A phenylalanine on a loop of a Eubacteriales phosphoesterase is the centerpiece of this binding site, and a 91-residue minibinder gathers side chains from helices 1 and 4 around it. The structures and binding effects that follow all come from computation, not measurement.

Target: MKIALVSDTHGVCRKELFDHIKNCDYLIHTGDFDNERTYNRFLNCGIPMYAVRGNCDHGEWASYLHEFVSVPINGKLFYLVHNKADLPFDLTDADFIIFGHTHVFTHYDRYGKVFINPGSAGADRGDGKGIAILELTDNGYDVERILL

Starting binder, the first lead: LRDLQRLMRKAATAVDDLGPGATPAEYRQGIDDVAATFSPQSLRNAAEVARDPAIVERLLEIIRVWFSSDELYEAFVAAFLEFVRDRLLNQ

In silico complex, binder last:
Amino acid sequence: MKIALVSDTHGVCRKELFDHIKNCDYLIHTGDFDNERTYNRFLNCGIPMYAVRGNCDHGEWASYLHEFVSVPINGKLFYLVHNKADLPFDLTDADFIIFGHTHVFTHYDRYGKVFINPGSAGADRGDGKGIAILELTDNGYDVERILL
Amino acid sequence: LRDLQRLMRKAATAVDDLGPGATPAEYRQGIDDVAATFSPQSLRNAAEVARDPAIVERLLEIIRVWFSSDELYEAFVAAFLEFVRDRLLNQ
Repeated sequence: MKIALVSDTHGVCRKELFDHIKNCDYLIHTGDFDNERTYNRFLNCGIPMYAVRGNCDHGEWASYLHEFVSVPINGKLFYLVHNKADLPFDLTDADFIIFGHTHVFTHYDRYGKVFINPGSAGADRGDGKGIAILELTDNGYDVERILL
Repeated sequence: LRDLQRLMRKAATAVDDLGPGATPAEYRQGIDDVAATFSPQSLRNAAEVARDPAIVERLLEIIRVWFSSDELYEAFVAAFLEFVRDRLLNQ
């Protein structure tokens, strides 16, 4: 099972991004779409999306996004948030924590929990622009960063 | 309790974002900068709970998983306890 991880697009979503994710089973977008047009582009790209609201997401379209989402995918519990500081204090039940905000690709595994920030797909602040592909396997997972 | 937890989450995130190359003074400054964003009432609420060191120790153990390494966690613990003693409980 493959899950596309995207964050901090900031109104930039070129065809190349969608070519990379078209074969994924799910899309997770951890916020900062910046506008409704970009949000709709991801919503209607043909992949089921889970999304959270980022600090740049304003307006009626954004009011339907929650700041925190807990969702089971393929027997794993995913905690989704834009800013890691806004997570619940107790993470006991989480298997995967997907976040954004910093524009820095981050991946680490701590005490059976996997933390992933795909970095920024749209705004290079010194770490490049990219997305991540998370593959869930029977015995674990793989994370691949894709530079755009 | 909620104010102390929120302070601790934001402080932990700030320290973890600095990464392992920062100095103890830089980690402490990160915590002080976070605290400066809190209202005086929120800091008083956090201080009331933090008077019980067993609660602070328990919350520190829970938050360990947030850090990308044990070295960053230990640096945070040292700086946060210093912040609690010097600033939080002295207001």

## Round 1: R9W

Binder R9, on helix 1, rests against that phenylalanine, target F89, and hydrogen-bonds to the backbone of target A85 and L87. There is reason to expect that R9W weakens binding. The variant cannot be placed reliably, though the bulky ring may crowd the loop.

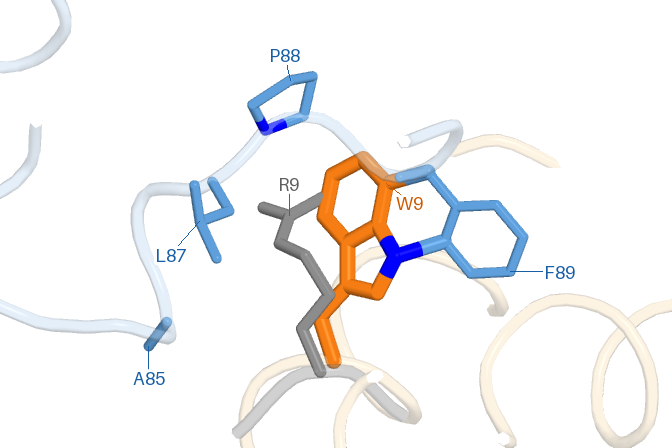
R9W, with the old side chain gray, the new one orange, and target A85, L87, P88 and F89 blue. Each close-up shows one of several predicted models, with close polar atoms joined by dashes; some don't hold up in repeat predictions, and the text doesn't count them.

## Round 2: I62L

Binder I62 meets target F89 from helix 4. With I62L, the binder is predicted to hold about as strongly, so the lead stands. Leucine keeps the contact, suggesting that either branching pattern fits.

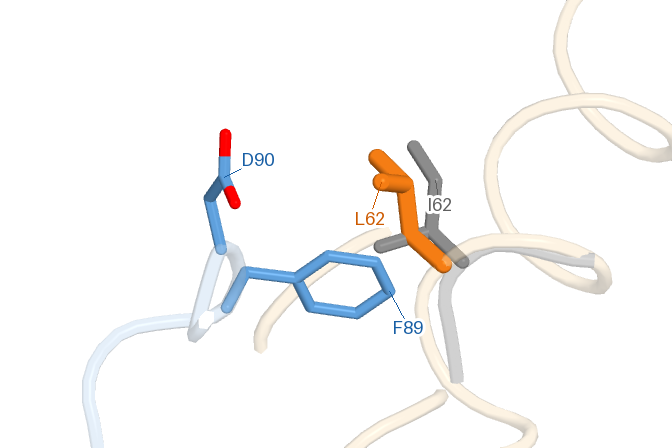
I62L beside target F89 and D90.

## Round 3: T13I/L59P

Binder T13 touches target A85, and binder L59 touches target F89. With T13I/L59P, modelled binding drops. No dependable pose emerges. Proline could disrupt helix 4, but the mutations' effects cannot be separated.

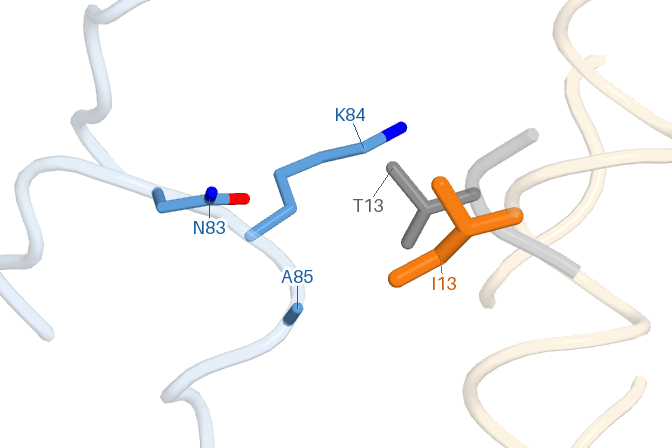
T13I near target N83, K84 and A85.

## Round 4: T13L/F67Q

Binder T13 changes again, alongside F67, a binder loop residue whose backbone hydrogen-bonds to target R110. Between T13L/F67Q and the current lead, the predicted advantage goes to the lead. The variant's placement is uncertain, and either mutation could be responsible.

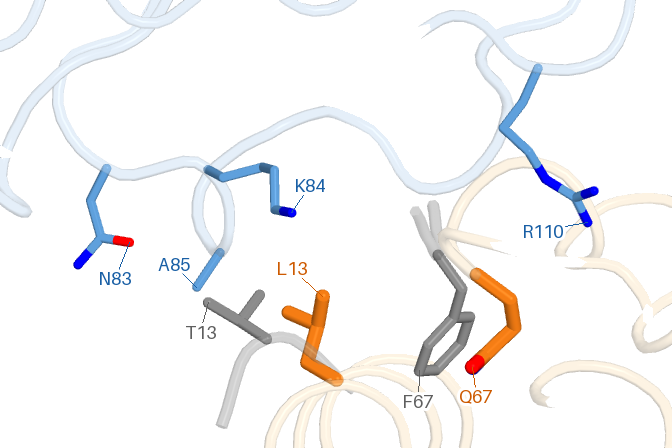
T13L/F67Q with target N83, K84, A85 and R110.

## Round 5: F67L

Now binder F67, which engages the target only through its backbone, changes alone. Assuming the binder acquires F67L, the complex is expected to be more stable, and this becomes the current lead.

The bond to target R110 survives, while neighboring binder W66 gains contact with target A85 and loses a backbone bond to target Y108. The smaller side chain may act indirectly, letting the loop settle differently.

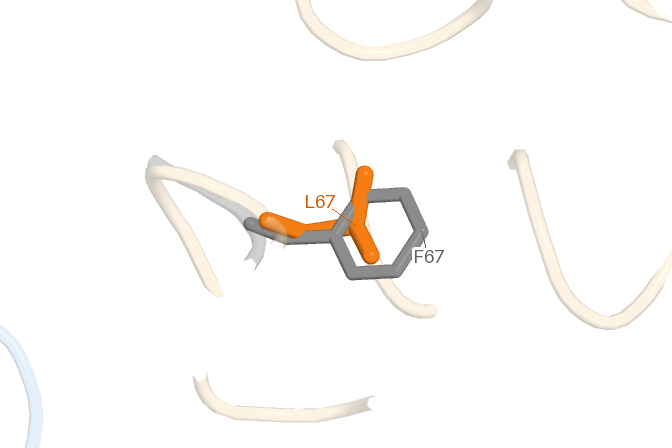
F67L, with no target residue close enough to draw.

## Round 6: W66H

Binder W66, ending helix 4, lies against target K84, A85, L87, F89 and L91, with hydrogen bonds to K84 and F89. W66H is expected to make binding neither stronger nor weaker, and is not kept. Histidine covers less surface but hydrogen-bonds to the backbone of target P88 and F89, perhaps an even trade.

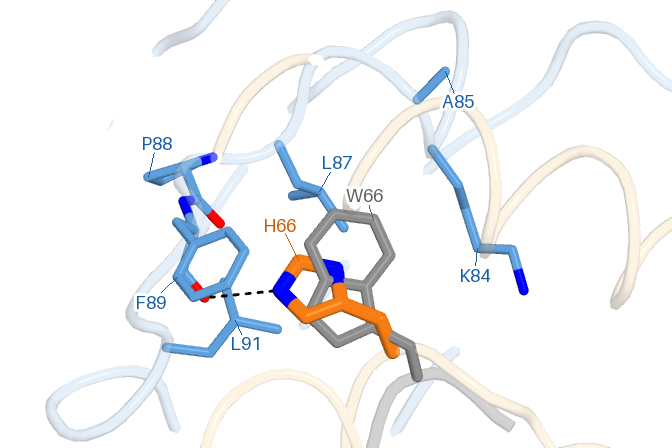
W66H among target K84, A85, L87, P88, F89 and L91.

## Round 7: R9H/L67R

Binder R9 grips the backbone of the target loop, and binder L67 bonds to target R110. Given R9H/L67R, the binder is predicted to hold far less strongly. Without a trustworthy pose, explanations are tentative: histidine may not reach the loop, or the new arginine may repel target R110.

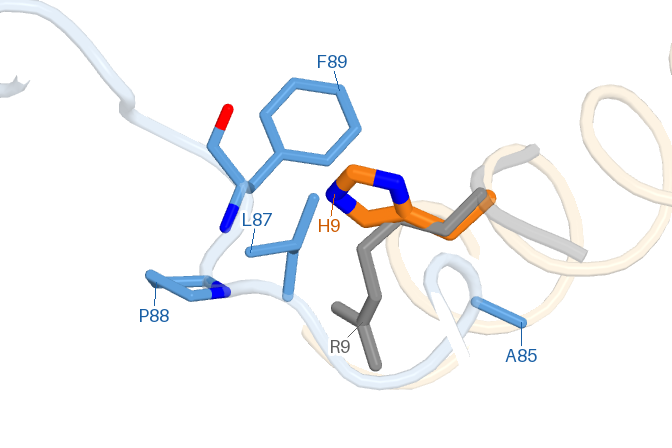
R9H facing target A85, L87, P88 and F89.

## Round 8: L59V

Binder L59 is part of the hydrophobic cradle for target F89. On trying L59V, computed binding falls. Valine still touches the ring, but binder V65 loses contact with target R110 and K113, even as polar bonds form elsewhere. A shorter, beta-branched residue may seat helix 4 less well.

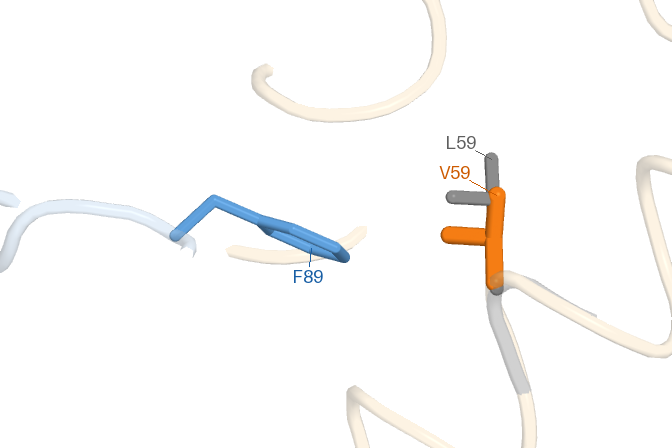
L59V against target F89.

## Round 9: W66E

Binder W66 covers a largely hydrophobic patch that includes target L87, F89 and L91. Comparing W66E with the current lead, the prediction favors the lead. Glutamate retains only the backbone bond to target K84 and contact with L91, so lost packing plausibly matters in this design.

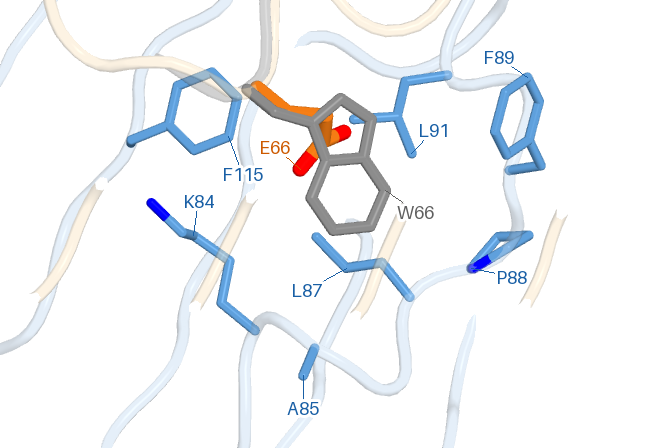
W66E with target K84, L87, F89, L91 and F115 among its neighbors.

## Round 10: R9V/I62R

Binder R9 and I62 both touch target F89, with R9 also bonding to the loop's backbone. Should the binder acquire R9V/I62R, the modelled complex becomes far more stable. Both mutations join F67L in the current lead.

Binder V9 nestles against target A85 and F89, while binder R62 keeps the F89 contact and adds a salt bridge to target D90. Binder K10 now engages target A85 and pairs with D86. The compact valine may let helix 1 fit the loop better, but neither mutation can be credited alone.

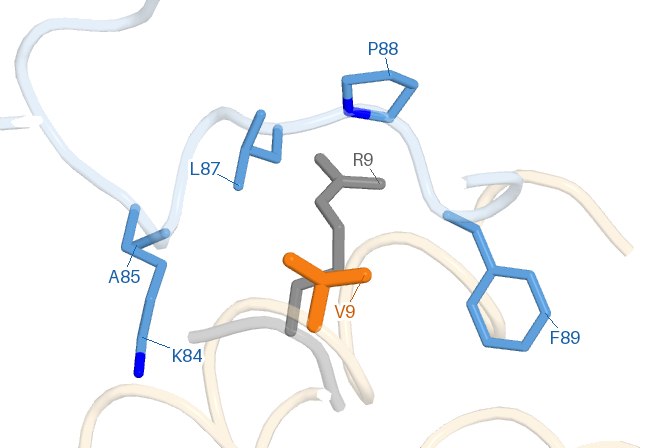
R9V alongside target K84, A85, L87, P88 and F89.

## Round 11: W66D

Binder W66 now contacts target K84, L87, P88, F89 and L91. There is reason to expect that W66D leaves binding about the same, so the lead is unchanged. Aspartate only grazes the target, but binder V9 gains contact with target L87, and binder T13 bonds to the backbone of target A85. Helix 1 may be compensating.

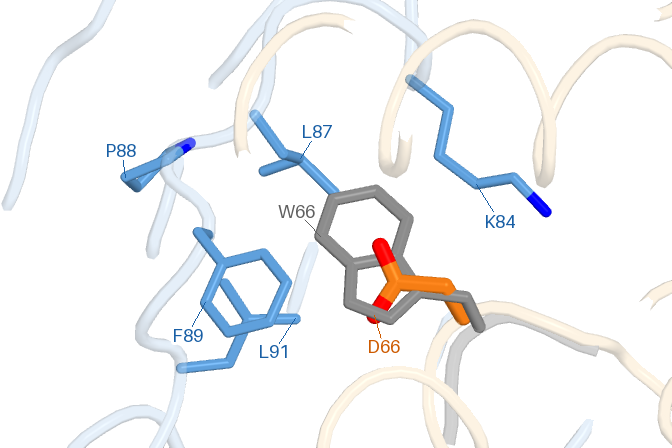
W66D near target K84, L87, P88, F89 and L91.

## Round 12: K10Y

Binder K10 hydrogen-bonds to the backbone of target A85 and forms a salt bridge with target D86. If it becomes tyrosine, the binder is expected to hold less strongly. Tyrosine still touches A85 and hydrogen-bonds to D86, but this probably cannot replace the charge pairing and the backbone bond.

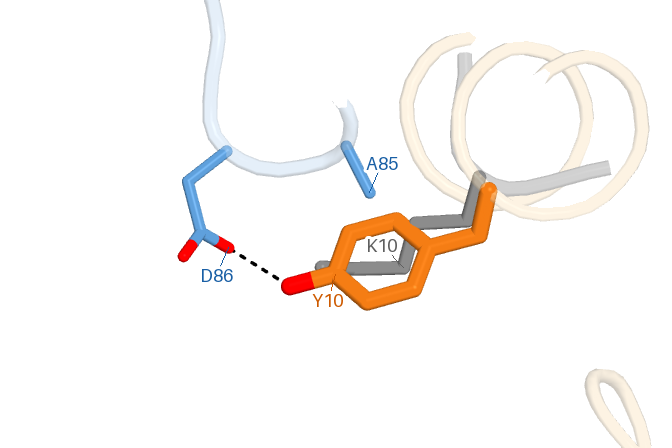
K10Y beside target A85 and D86.

## Round 13: S68W

Binder S68 leans on target Y108 from the loop after helix 4. With S68W in place, predicted binding declines. Tryptophan touches the same strand residue, so the contacts do not explain the loss.

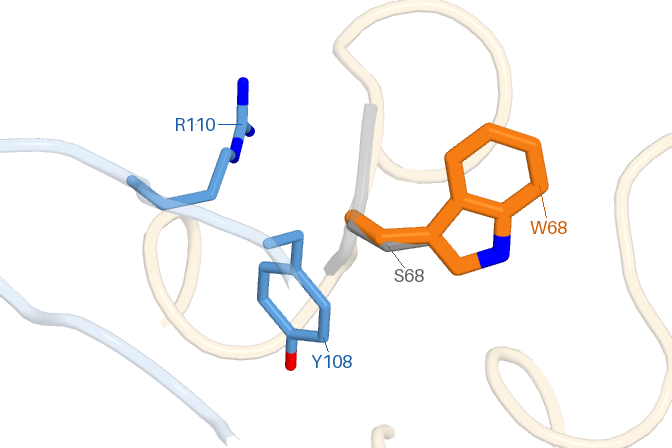
S68W next to target Y108 and R110.

## Round 14: V9S/R62M

Binder V9 sits against target A85 and F89, and binder R62 spans target F89 and D90. V9S/R62M versus the current lead is a predicted tie, and the lead stays.

Serine only brushes the loop, methionine touches F89 and D90 without a salt bridge, and binder K10 lets go of target A85. This suggests that neither valine's packing nor arginine's charge is essential.

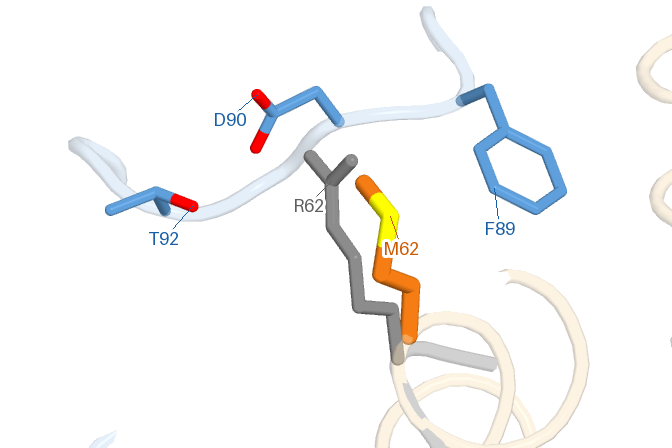
R62M with target F89, D90 and T92.

## Round 15: Q5Y

Binder Q5 flanks target F89 from early in helix 1. Assuming the binder takes on Q5Y, the computed complex is far less stable. Tyrosine still meets F89, but binder K10 loses its hold on target A85, and binder T13 parts from target K84. The larger ring may lever the helix away from the loop.

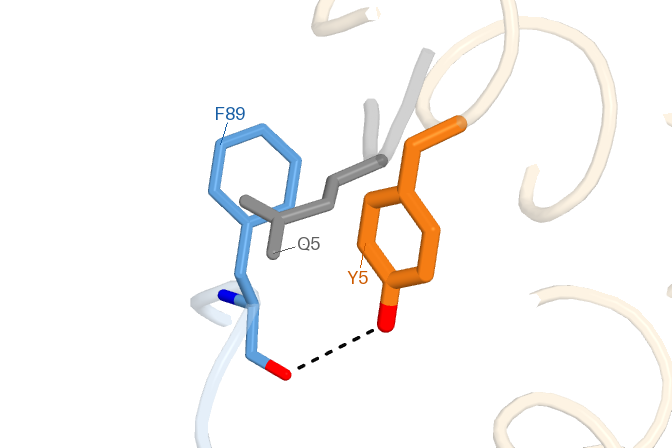
Q5Y against target F89.

## Round 16: W66H

W66H returns, this time in a binder carrying R9V/I62R, where the tryptophan lies along the target loop from K84 to L91. There is reason to expect much stronger binding, and the variant becomes the current lead.

Histidine again touches target L87, F89 and L91 and bonds to the backbone of P88 and F89. Binder T13 and S69 gain hydrogen bonds to target A85 and R110 respectively, while binder R62 loses its salt bridge. Histidine's own contacts match those of round 6, so the benefit probably depends on how the surrounding interface sits.

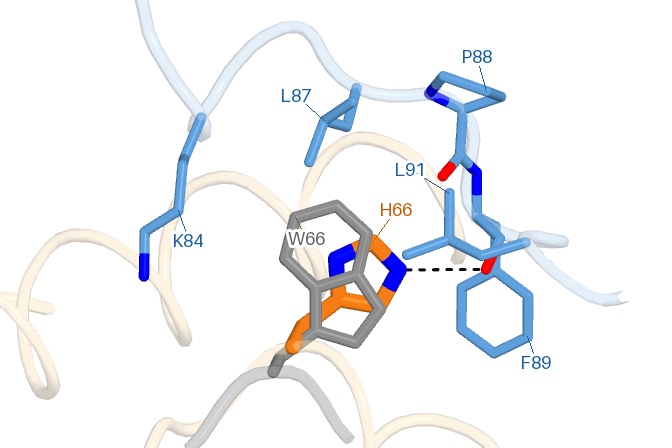
W66H amid target K84, L87, P88, F89 and L91.

## Round 17: R62Q

Binder R62 now simply rests on target F89. With R62Q, the binder is predicted to hold about as strongly, and the lead is retained. Glutamine makes the same contact, again suggesting that packing matters more here than charge.

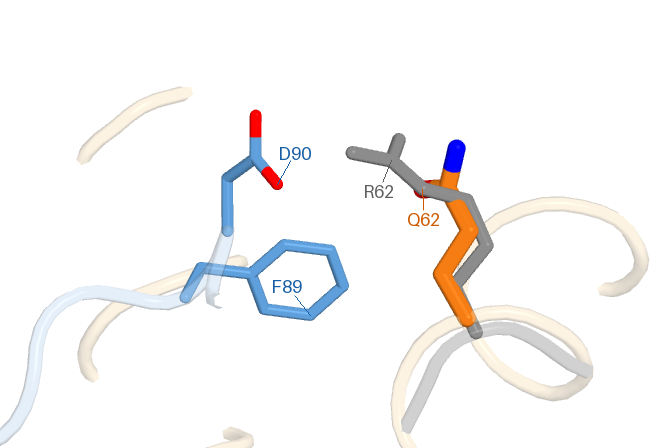
R62Q beside target F89 and D90.

## What this target wants

The top-ranked design carries R9V/I62R/W66H/F67L and is predicted to bind far better than the start.

Final binder: LRDLQRLMVKAATAVDDLGPGATPAEYRQGIDDVAATFSPQSLRNAAEVARDPAIVERLLERIRVHLSSDELYEAFVAAFLEFVRDRLLNQ

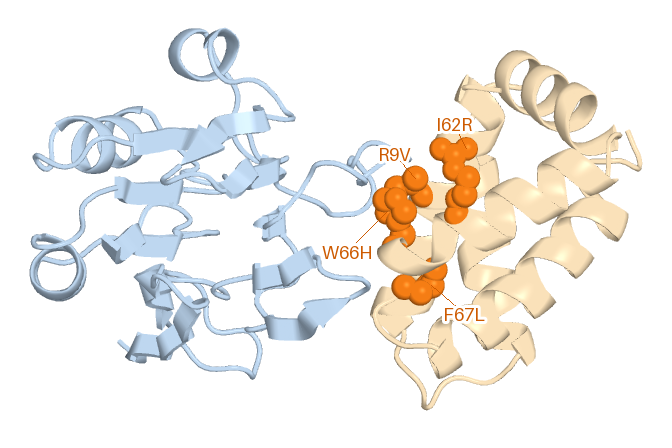
The final complex, with the target pale blue, the binder pale orange, and side chains that differ from the start as orange spheres.

The predictions favor a binder that surrounds target F89 using positions 5, 9, 59, 62, 63 and 66. Glutamine is preferred to tyrosine at 5, and leucine to valine at 59. Position 9 is small in the best designs, while 62 accepts varied side chains that reach the ring. Alongside V9 and R62, histidine is favored at 66, where it both packs against the target loop and bonds to its backbone.

Around that core, binder K10, D16 and D70 supply opposite charges for target D86, K84 and R110. The binder's loop holds R110 through its backbone and fares better with leucine than phenylalanine at 67. The predictions argue against large aromatics at binder positions 5, 9, 10 and 68, and show no benefit from an acidic residue at 66.